Designing a nanobody against a phenylacetic acid degradation-like protein

Target, a phenylacetic acid degradation-like protein from Gammaproteobacteria: MTLFHHSNHLYTVHAIAMCNMAELAGGMMADVSIPVNSHWIPVGMTVEYLKKAKIDLTARAQGENIDWNTEGDKLLPVEVKDTEGNVVFKAEITMNVRIT

Starting nanobody: QVQLVESGGRLVQTGGSLRLSCAASGDLSSYRFVGWFRQAPGKEREFVAAIDNRYDPLYYADSVAGRFTISRDNAKNTVALQMNSLKPEDTAIYYCAAFPPGWFSRGNFYWGQGTQVTVSS

This is the structural model for those sequences.
């Protein structure tokens, strides 16, 4: 399956794929960062589409400034870059952390 | 409970190749993402590679891109990681992982027990 869908809404297919990448990158960061006996739930995401995206994109969640050891909402930035290093998409995911 | 079992980890020389496999008790194609993470001694677990089951794109950590290849065998219900041009920095326990479907589902991943990969100088 390709990342590009031939439809009247080609940009929509790109947008969905980049949102999926951001969810994966953000979910992975949260899951490996939170304390034992805790969990995370994504509660929202804001996005910016900066450039037309090509195939071969890389997503990176930027969790360096997040305190994962406390309960509450965390604002997790994610960037998607192309192979030339251009940022084509940004997201900010709100991750809610609960300690059980 | 879904069980994930990794295999194939062993000692290899720098520059060598190794293939890891992950077998699952449940249908891997029903999960949103399936993939591999690793944890080196004294470090946090980090992403290695994943398959997005909705559109079949492949994702790689920058440190392994071009060297590692993830693939899925639906008939065998397995996911594999082909690791080429191995470096000592790739030494870690490698974990298979599966992420449940849906944006509003509970977010926690399902994890295997891990397989040790050691790359000697």
């Amino acid at each position: 399956m390709t990342l590009f869908h031939h439809s009247n809404h080609l940009y929509t297919v790109h947008a969905i794929a980049m949102c999926n990448m951001a969810e994966l990158a953000g979910g992975m960061m949260a899951d490996v960062s939170i304390p034992v006996n805790s969990h995370w739930i994504p509660v929202g995401m804001t996005v910016e589409y900066l450039k037309k995206a090509k195939i071969d994109l890389t997503a990176r969640a930027q969790g360096e400034n997040i305190d994962w050891n406390t309960e509450g909402d965390k604002l997790l930035p994610v960037e998607v870059k192309d192979t030339e290093g251009n940022v084509v998409f940004k997201a900010e995911i709100t991750m809610n952390v609960r300690i059980t | 409970q879904v069980q994930l079992v990794e295999s194939g980890g062993r000692l290899v020389q720098t520059g060598g190749s190794l293939r890891l496999s992950c077998a699952a008790s449940g249908d891997l194609s029903s999960y949103r993402f399936v993939g591999w993470f690793r944890q080196a001694p004294g470090k946090e677990r980090e992403f290695v590679a994943a398959i997005d089951n909705r559109y079949d794109p492949l994702y790689y950590a920058d440190s392994v891109a071009g060297r590692f290849t993830i693939s899925r065998d639906n008939a065998k219900n397995t996911v594999a990681l082909q690791m080429n041009s191995l470096k000592p920095e790739d030494t870690a326990i490698y974990y298979c992982a599966a992420f449940p479907p849906g944006w509003f589902s509970r977010g926690n991943f399902y994890w295997g027990q891990g397989t040790q990969v050691t790359v000697s100088s």

The site centred on a target helix presenting polar N20, acidic E23 and D31, and a nonpolar patch of L24, G27, M28 and V32. Nearby lay a target strand bearing H39, W40 and P42. Structures and binding effects here were model predictions, and experiments might show otherwise.

Numbering is sequential along each chain rather than by an antibody scheme, and residues belong to the nanobody unless assigned to the target. Each mutant was made from the best design so far, called the parent sequence.

1. Y55I in CDR2 was paired with N108M in CDR3. Y55 had rested against target I16, while N108 grazed target D31 and W40. The mutant was predicted to bind about as well as the parent sequence and was not kept. The pose shifted, and both new side chains made only glancing contacts, suggesting that neither found much surface to bury.

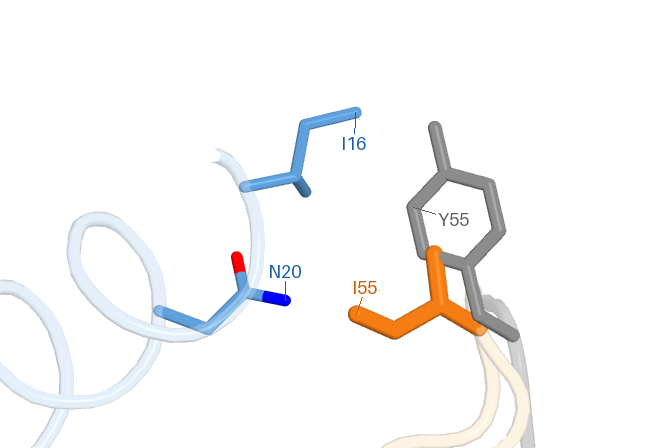
Y55I near target I16 and N20, with the old binder overlaid on the new pose, the old side chain gray, the new one orange and target residues blue. The close-ups each come from a single predicted structure, whose polar contacts are dashed; a bond that most other predictions lack is treated as absent in the text.

2. R32T replaced a CDR1 arginine that hydrogen-bonded to target N20 and formed a salt bridge with target E23. It did essentially nothing to predicted binding, and the parent sequence stayed. T32 had no lasting contact, but in a shifted pose R54 reached both target residues and took over the salt bridge, which may have offset the loss.

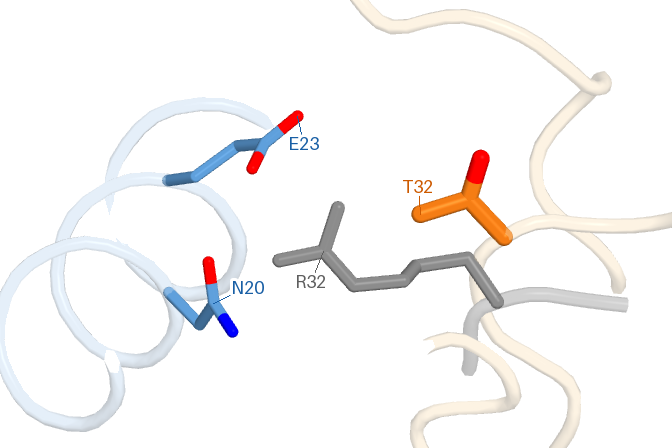
R32T beside target N20 and E23.

3. D52E lengthened a CDR2 acid that had only brushed target N20. The replacement stabilized the modelled complex and was carried forward. E52 still only brushed that residue, so its own contacts did not explain the gain. The benefit may have come from a shifted pose, in which Y59 hydrogen-bonded to target N20, the G107 backbone bonded to target W40, and F109 reached target L24, although F47 left target M28.

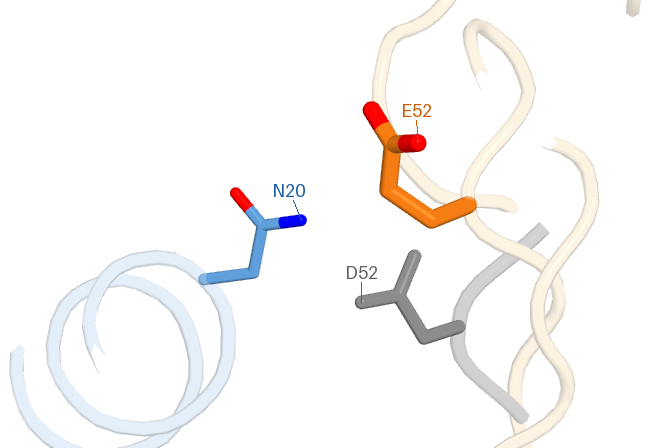
D52E beside target N20.

4. F33E and Y59H changed two aromatic residues. F33 in CDR1 had lain against target N20 and L24, and Y59 in CDR2 had bonded to target N20 and leaned on target M21. The mutant was predicted to bind far worse and was dropped. It could not be placed reliably on the target. A charge beside a nonpolar patch might be costly, but neither replacement was tested alone.

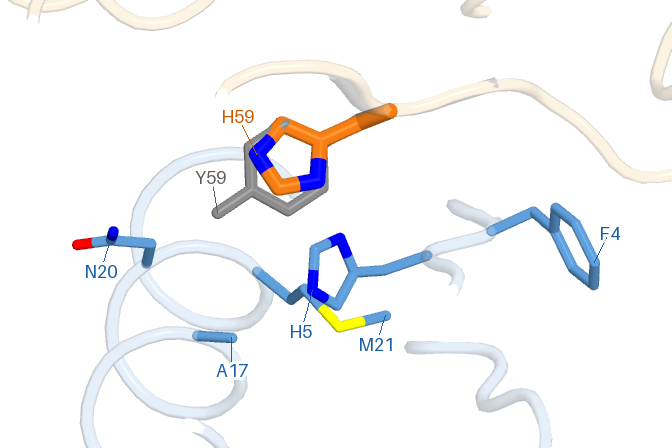
Y59H overlaid on the earlier pose, with target F4, H5, A17, N20 and M21.

5. R32Y and F33L altered the arginine that engaged target N20 and E23 and the ring that covered target N20 and L24. Together they sharply reduced predicted binding and were discarded. No dependable pose emerged. Since R32T had been tolerated, losing the arginine seemed an incomplete explanation; tyrosine's bulk or the change at 33 may have contributed.

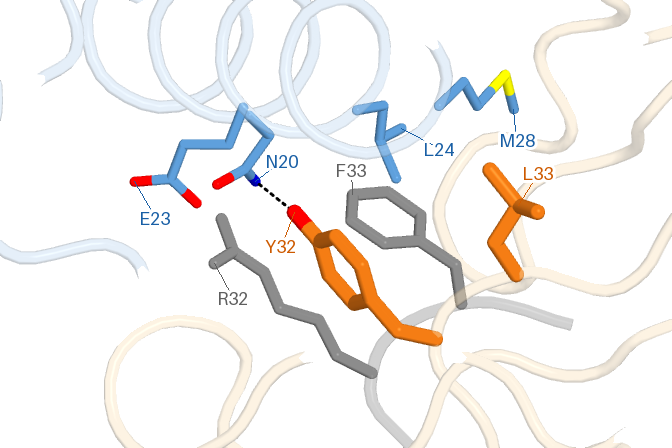
R32Y and F33L with target N20, E23, L24 and M28.

6. E52D, G107A and F109R came together. E52 had grazed target N20, the G107 backbone had bonded to target W40, and F109 had covered target L24, G27, M28, D31 and W40. The computed outcome was a less stable complex, so the parent sequence stayed. The pose was uncertain. Undoing D52E and putting a charge on a largely nonpolar surface were both plausible costs.

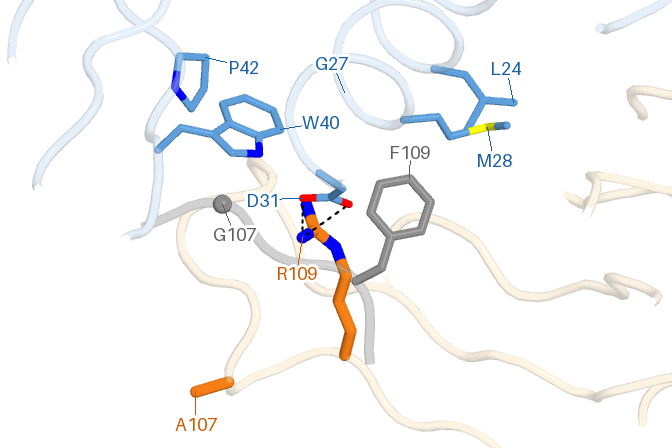
F109R and G107A with target L24, G27, M28, D31, W40 and P42.

7. P57R in CDR2 accompanied R106G and N108R in CDR3. P57 had lacked a lasting contact, R106 had rested on target H39, and N108 had grazed target D31 and W40. The mutant was expected to bind about equally well and was not kept. R57 reached target A17, and G106 brushed target W40 and I41. R108 formed a salt bridge with target D31 and hydrogen bonds to the target backbone at D31, P35 and S38. Losses may have cancelled these gains, since Y59 gave up its bond to target N20 and F109 left target L24.

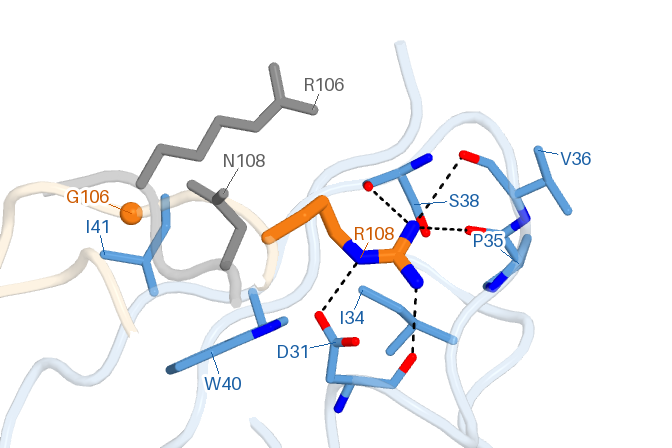
N108R and R106G with target D31, I34, P35, V36, S38, W40 and I41.

8. N108W and F109M replaced an asparagine lightly touching target D31 and W40 and the ring spanning the target helix and W40. Predicted binding fell steeply, and the mutant was dropped. With no reliable pose, the cause remained open: tryptophan may have crowded the site, or flexible methionine may have been a poor substitute for a flat ring.

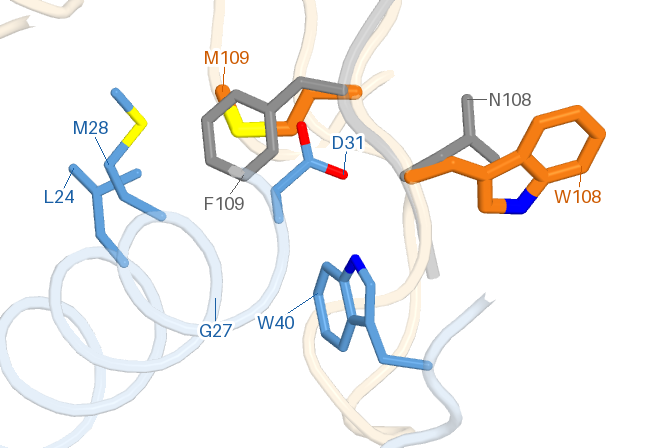
F109M and N108W overlaid on the earlier pose, with target L24, G27, M28, D31 and W40.

9. S105N and G107Y changed a serine that skimmed target W40, I41 and P42 and the glycine whose backbone bonded to target W40. The pair destabilized the modelled complex and was not retained. In a shifted pose, N105 had no lasting contact, Y107 lay against target H39, and F99 left target W40. The tyrosine may have displaced the loop, trading backbone bonds for less useful packing.

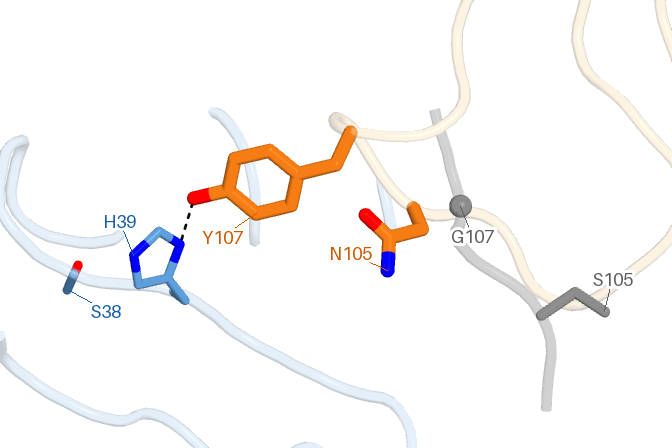
G107Y and S105N near target S38 and H39, with the old binder overlaid on the new pose.

10. F33G was combined with P57R and N108R. F33 had covered target N20 and L24, P57 had no persistent partner, and N108 had grazed target D31 and W40. The mutant was predicted to bind far better and became the parent sequence. G33 made no lasting contact, and R57 met target A17. R108 paired with target D31, lay against target I34 and H39, and bonded to the target backbone at D31, P35, V36 and S38. Elsewhere, F47 settled on target M28 and Y59 on target L24. Both arginines had appeared in mutant 7 without a gain, so removing the ring may have let the nanobody seat better, although that mutant also differed at 106.

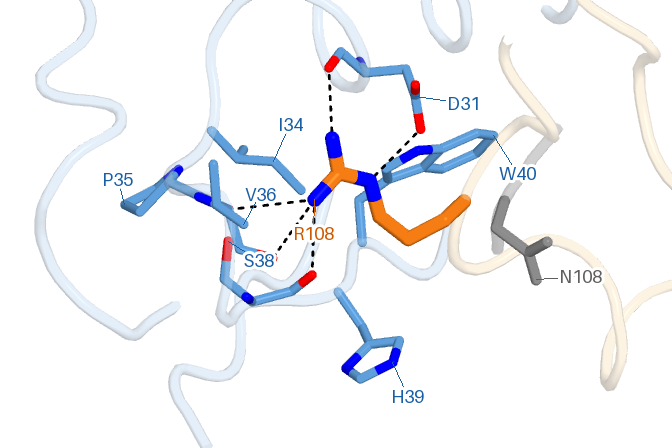
N108R with target D31, I34, P35, V36, S38, H39 and W40.

11. R108Y replaced the arginine that engaged target D31 and the neighbouring target backbone. The computed complex was greatly destabilized, and R108 stayed. Y108 found no lasting contact. This single replacement isolated the arginine's value, which probably lay in a positive group able to pair with an acid while donating hydrogen bonds to backbone carbonyls.

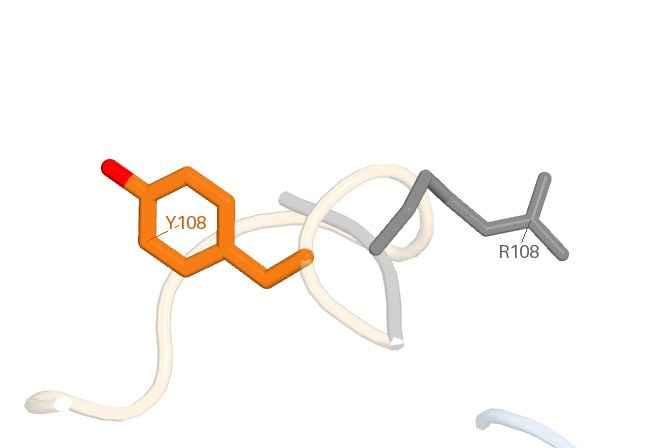
R108Y with the old binder overlaid on the new pose and no target residue near enough to draw.

12. R106G and G107E changed adjacent CDR3 residues. R106 had brushed target W40, and G107 had bonded to it through the backbone. The mutant was predicted to bind better and became the parent sequence. The G106 backbone now bonded to target H39, while E107 had no persistent partner. R32 moved its hydrogen bond from the backbone of target N20 to the side chain, which E52 also engaged. Relocating the flexible glycine may have eased the loop's fit, but the replacements were not separated.

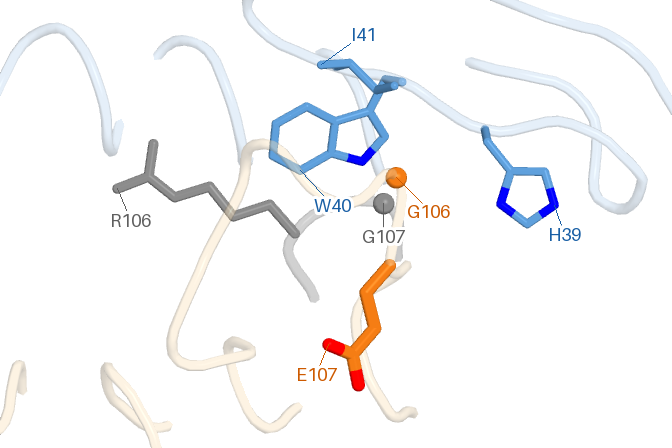
R106G and G107E near target H39, W40 and I41, with the old binder overlaid on the new pose.

13. R54Q, Y59L and F109Y were made together. R54 had no lasting contact, Y59 had covered target L3, H5, M21 and L24, and F109 had lain on target M28, D31 and W40. The combination reduced predicted binding and was dropped. Q54 grazed target N20, L59 touched target F4 and H6, and Y109 added a bond to the backbone of target M28. R32 and E52 lost their bonds to target N20, which, along with position 59 leaving the helix, may have explained the decline.

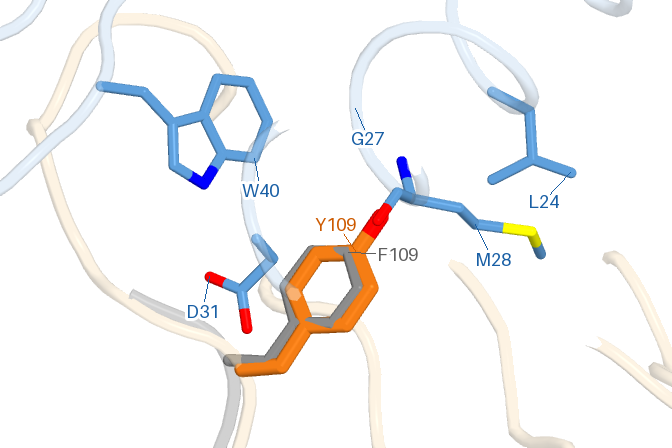
F109Y with target L24, G27, M28, D31 and W40.

14. F109T put a small polar residue in place of the ring on target M28, D31 and W40. It strongly destabilized the modelled complex, so F109 stayed. T109 kept a backbone bond to target D31 and added a side-chain bond, but the ring's packing disappeared, as did the bonds from R32 and E52 to target N20. A hydrogen bond apparently could not repay the lost nonpolar burial.

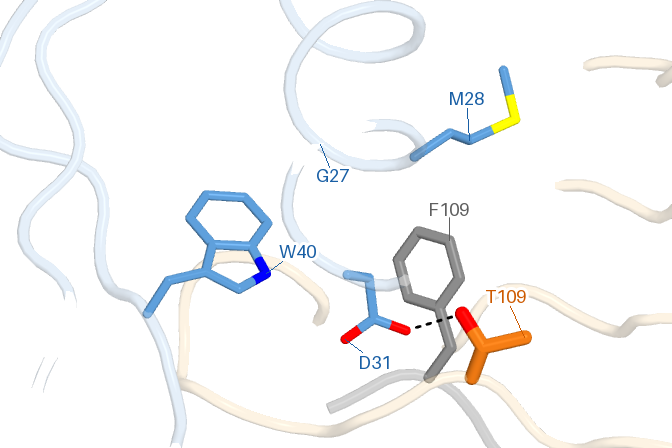
F109T with target G27, M28, D31 and W40.

15. R57I and F109Y replaced an arginine resting on target H5 and the ring on target M28, D31 and W40. The mutant was predicted to bind far worse and was discarded. I57 had no lasting contact, whereas Y109 kept the packing, bonded to the backbone of target M28 and reached target G27, which W103 left. Either losing the arginine's contact or burying a hydroxyl could have been responsible.

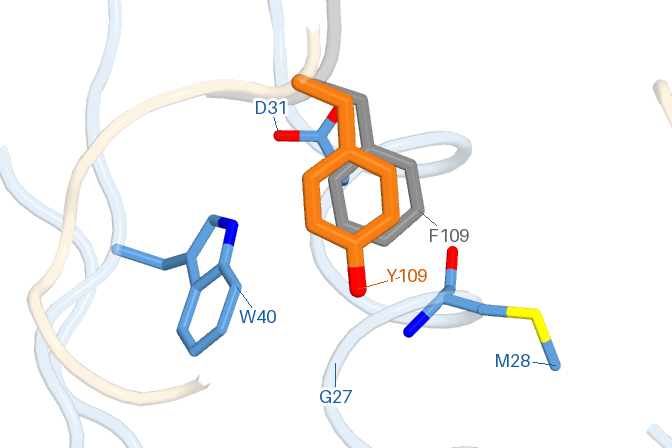
F109Y beside target G27, M28, D31 and W40.

16. R54N changed a CDR2 arginine with no persistent target partner. It made essentially no difference to predicted binding and was not kept. N54 also stayed clear of the target, suggesting that this position contributed little in this pose.

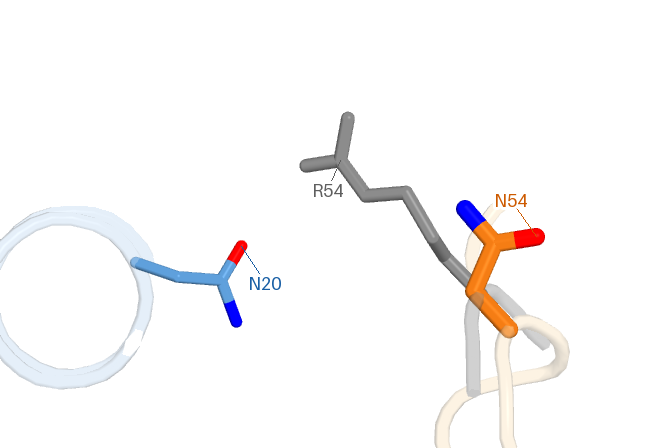
R54N near target N20.

The best design was mutant 12, carrying F33G, D52E, P57R, R106G, G107E and N108R. It was predicted to bind far better than the starting nanobody, with a confidently modelled interface.

Final sequence: QVQLVESGGRLVQTGGSLRLSCAASGDLSSYRGVGWFRQAPGKEREFVAAIENRYDRLYYADSVAGRFTISRDNAKNTVALQMNSLKPEDTAIYYCAAFPPGWFSGERFYWGQGTQVTVSS

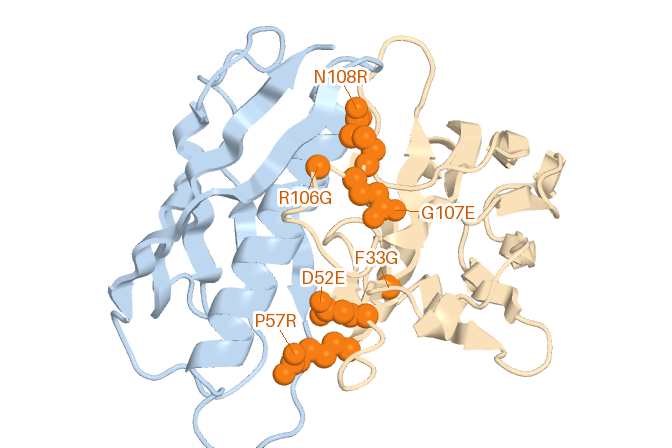
The whole final complex, with the target pale blue, the binder pale orange and side chains that differ from the start as orange spheres.

The predictions favored arginine at 108, facing target D31 and the adjoining backbone, and phenylalanine at 109, covering target M28 and W40. Single replacements supported both. Around them, aromatic F37, F47, Y59, F99, W103 and W111 covered the target's nonpolar surface, though none was varied alone. At the polar edge, glutamate was preferred to aspartate at 52 and ended up bonded to target N20, while R32 paired with target E23 but had been replaceable in the starting design. R57 and the backbones of L58 and Y60 held the target strand at F4 and H5. Glycines at 33 and 106, arginine at 57 and glutamate at 107 were favored only as parts of combinations.

The predictions argued against tyrosine at 108 and threonine at 109. Every combination that replaced F109 or Y59 also fared worse, as did those with glutamate or leucine at 33 or tyrosine at 107. Overall, they favored adding polar contacts while keeping aromatic cover over the target helix.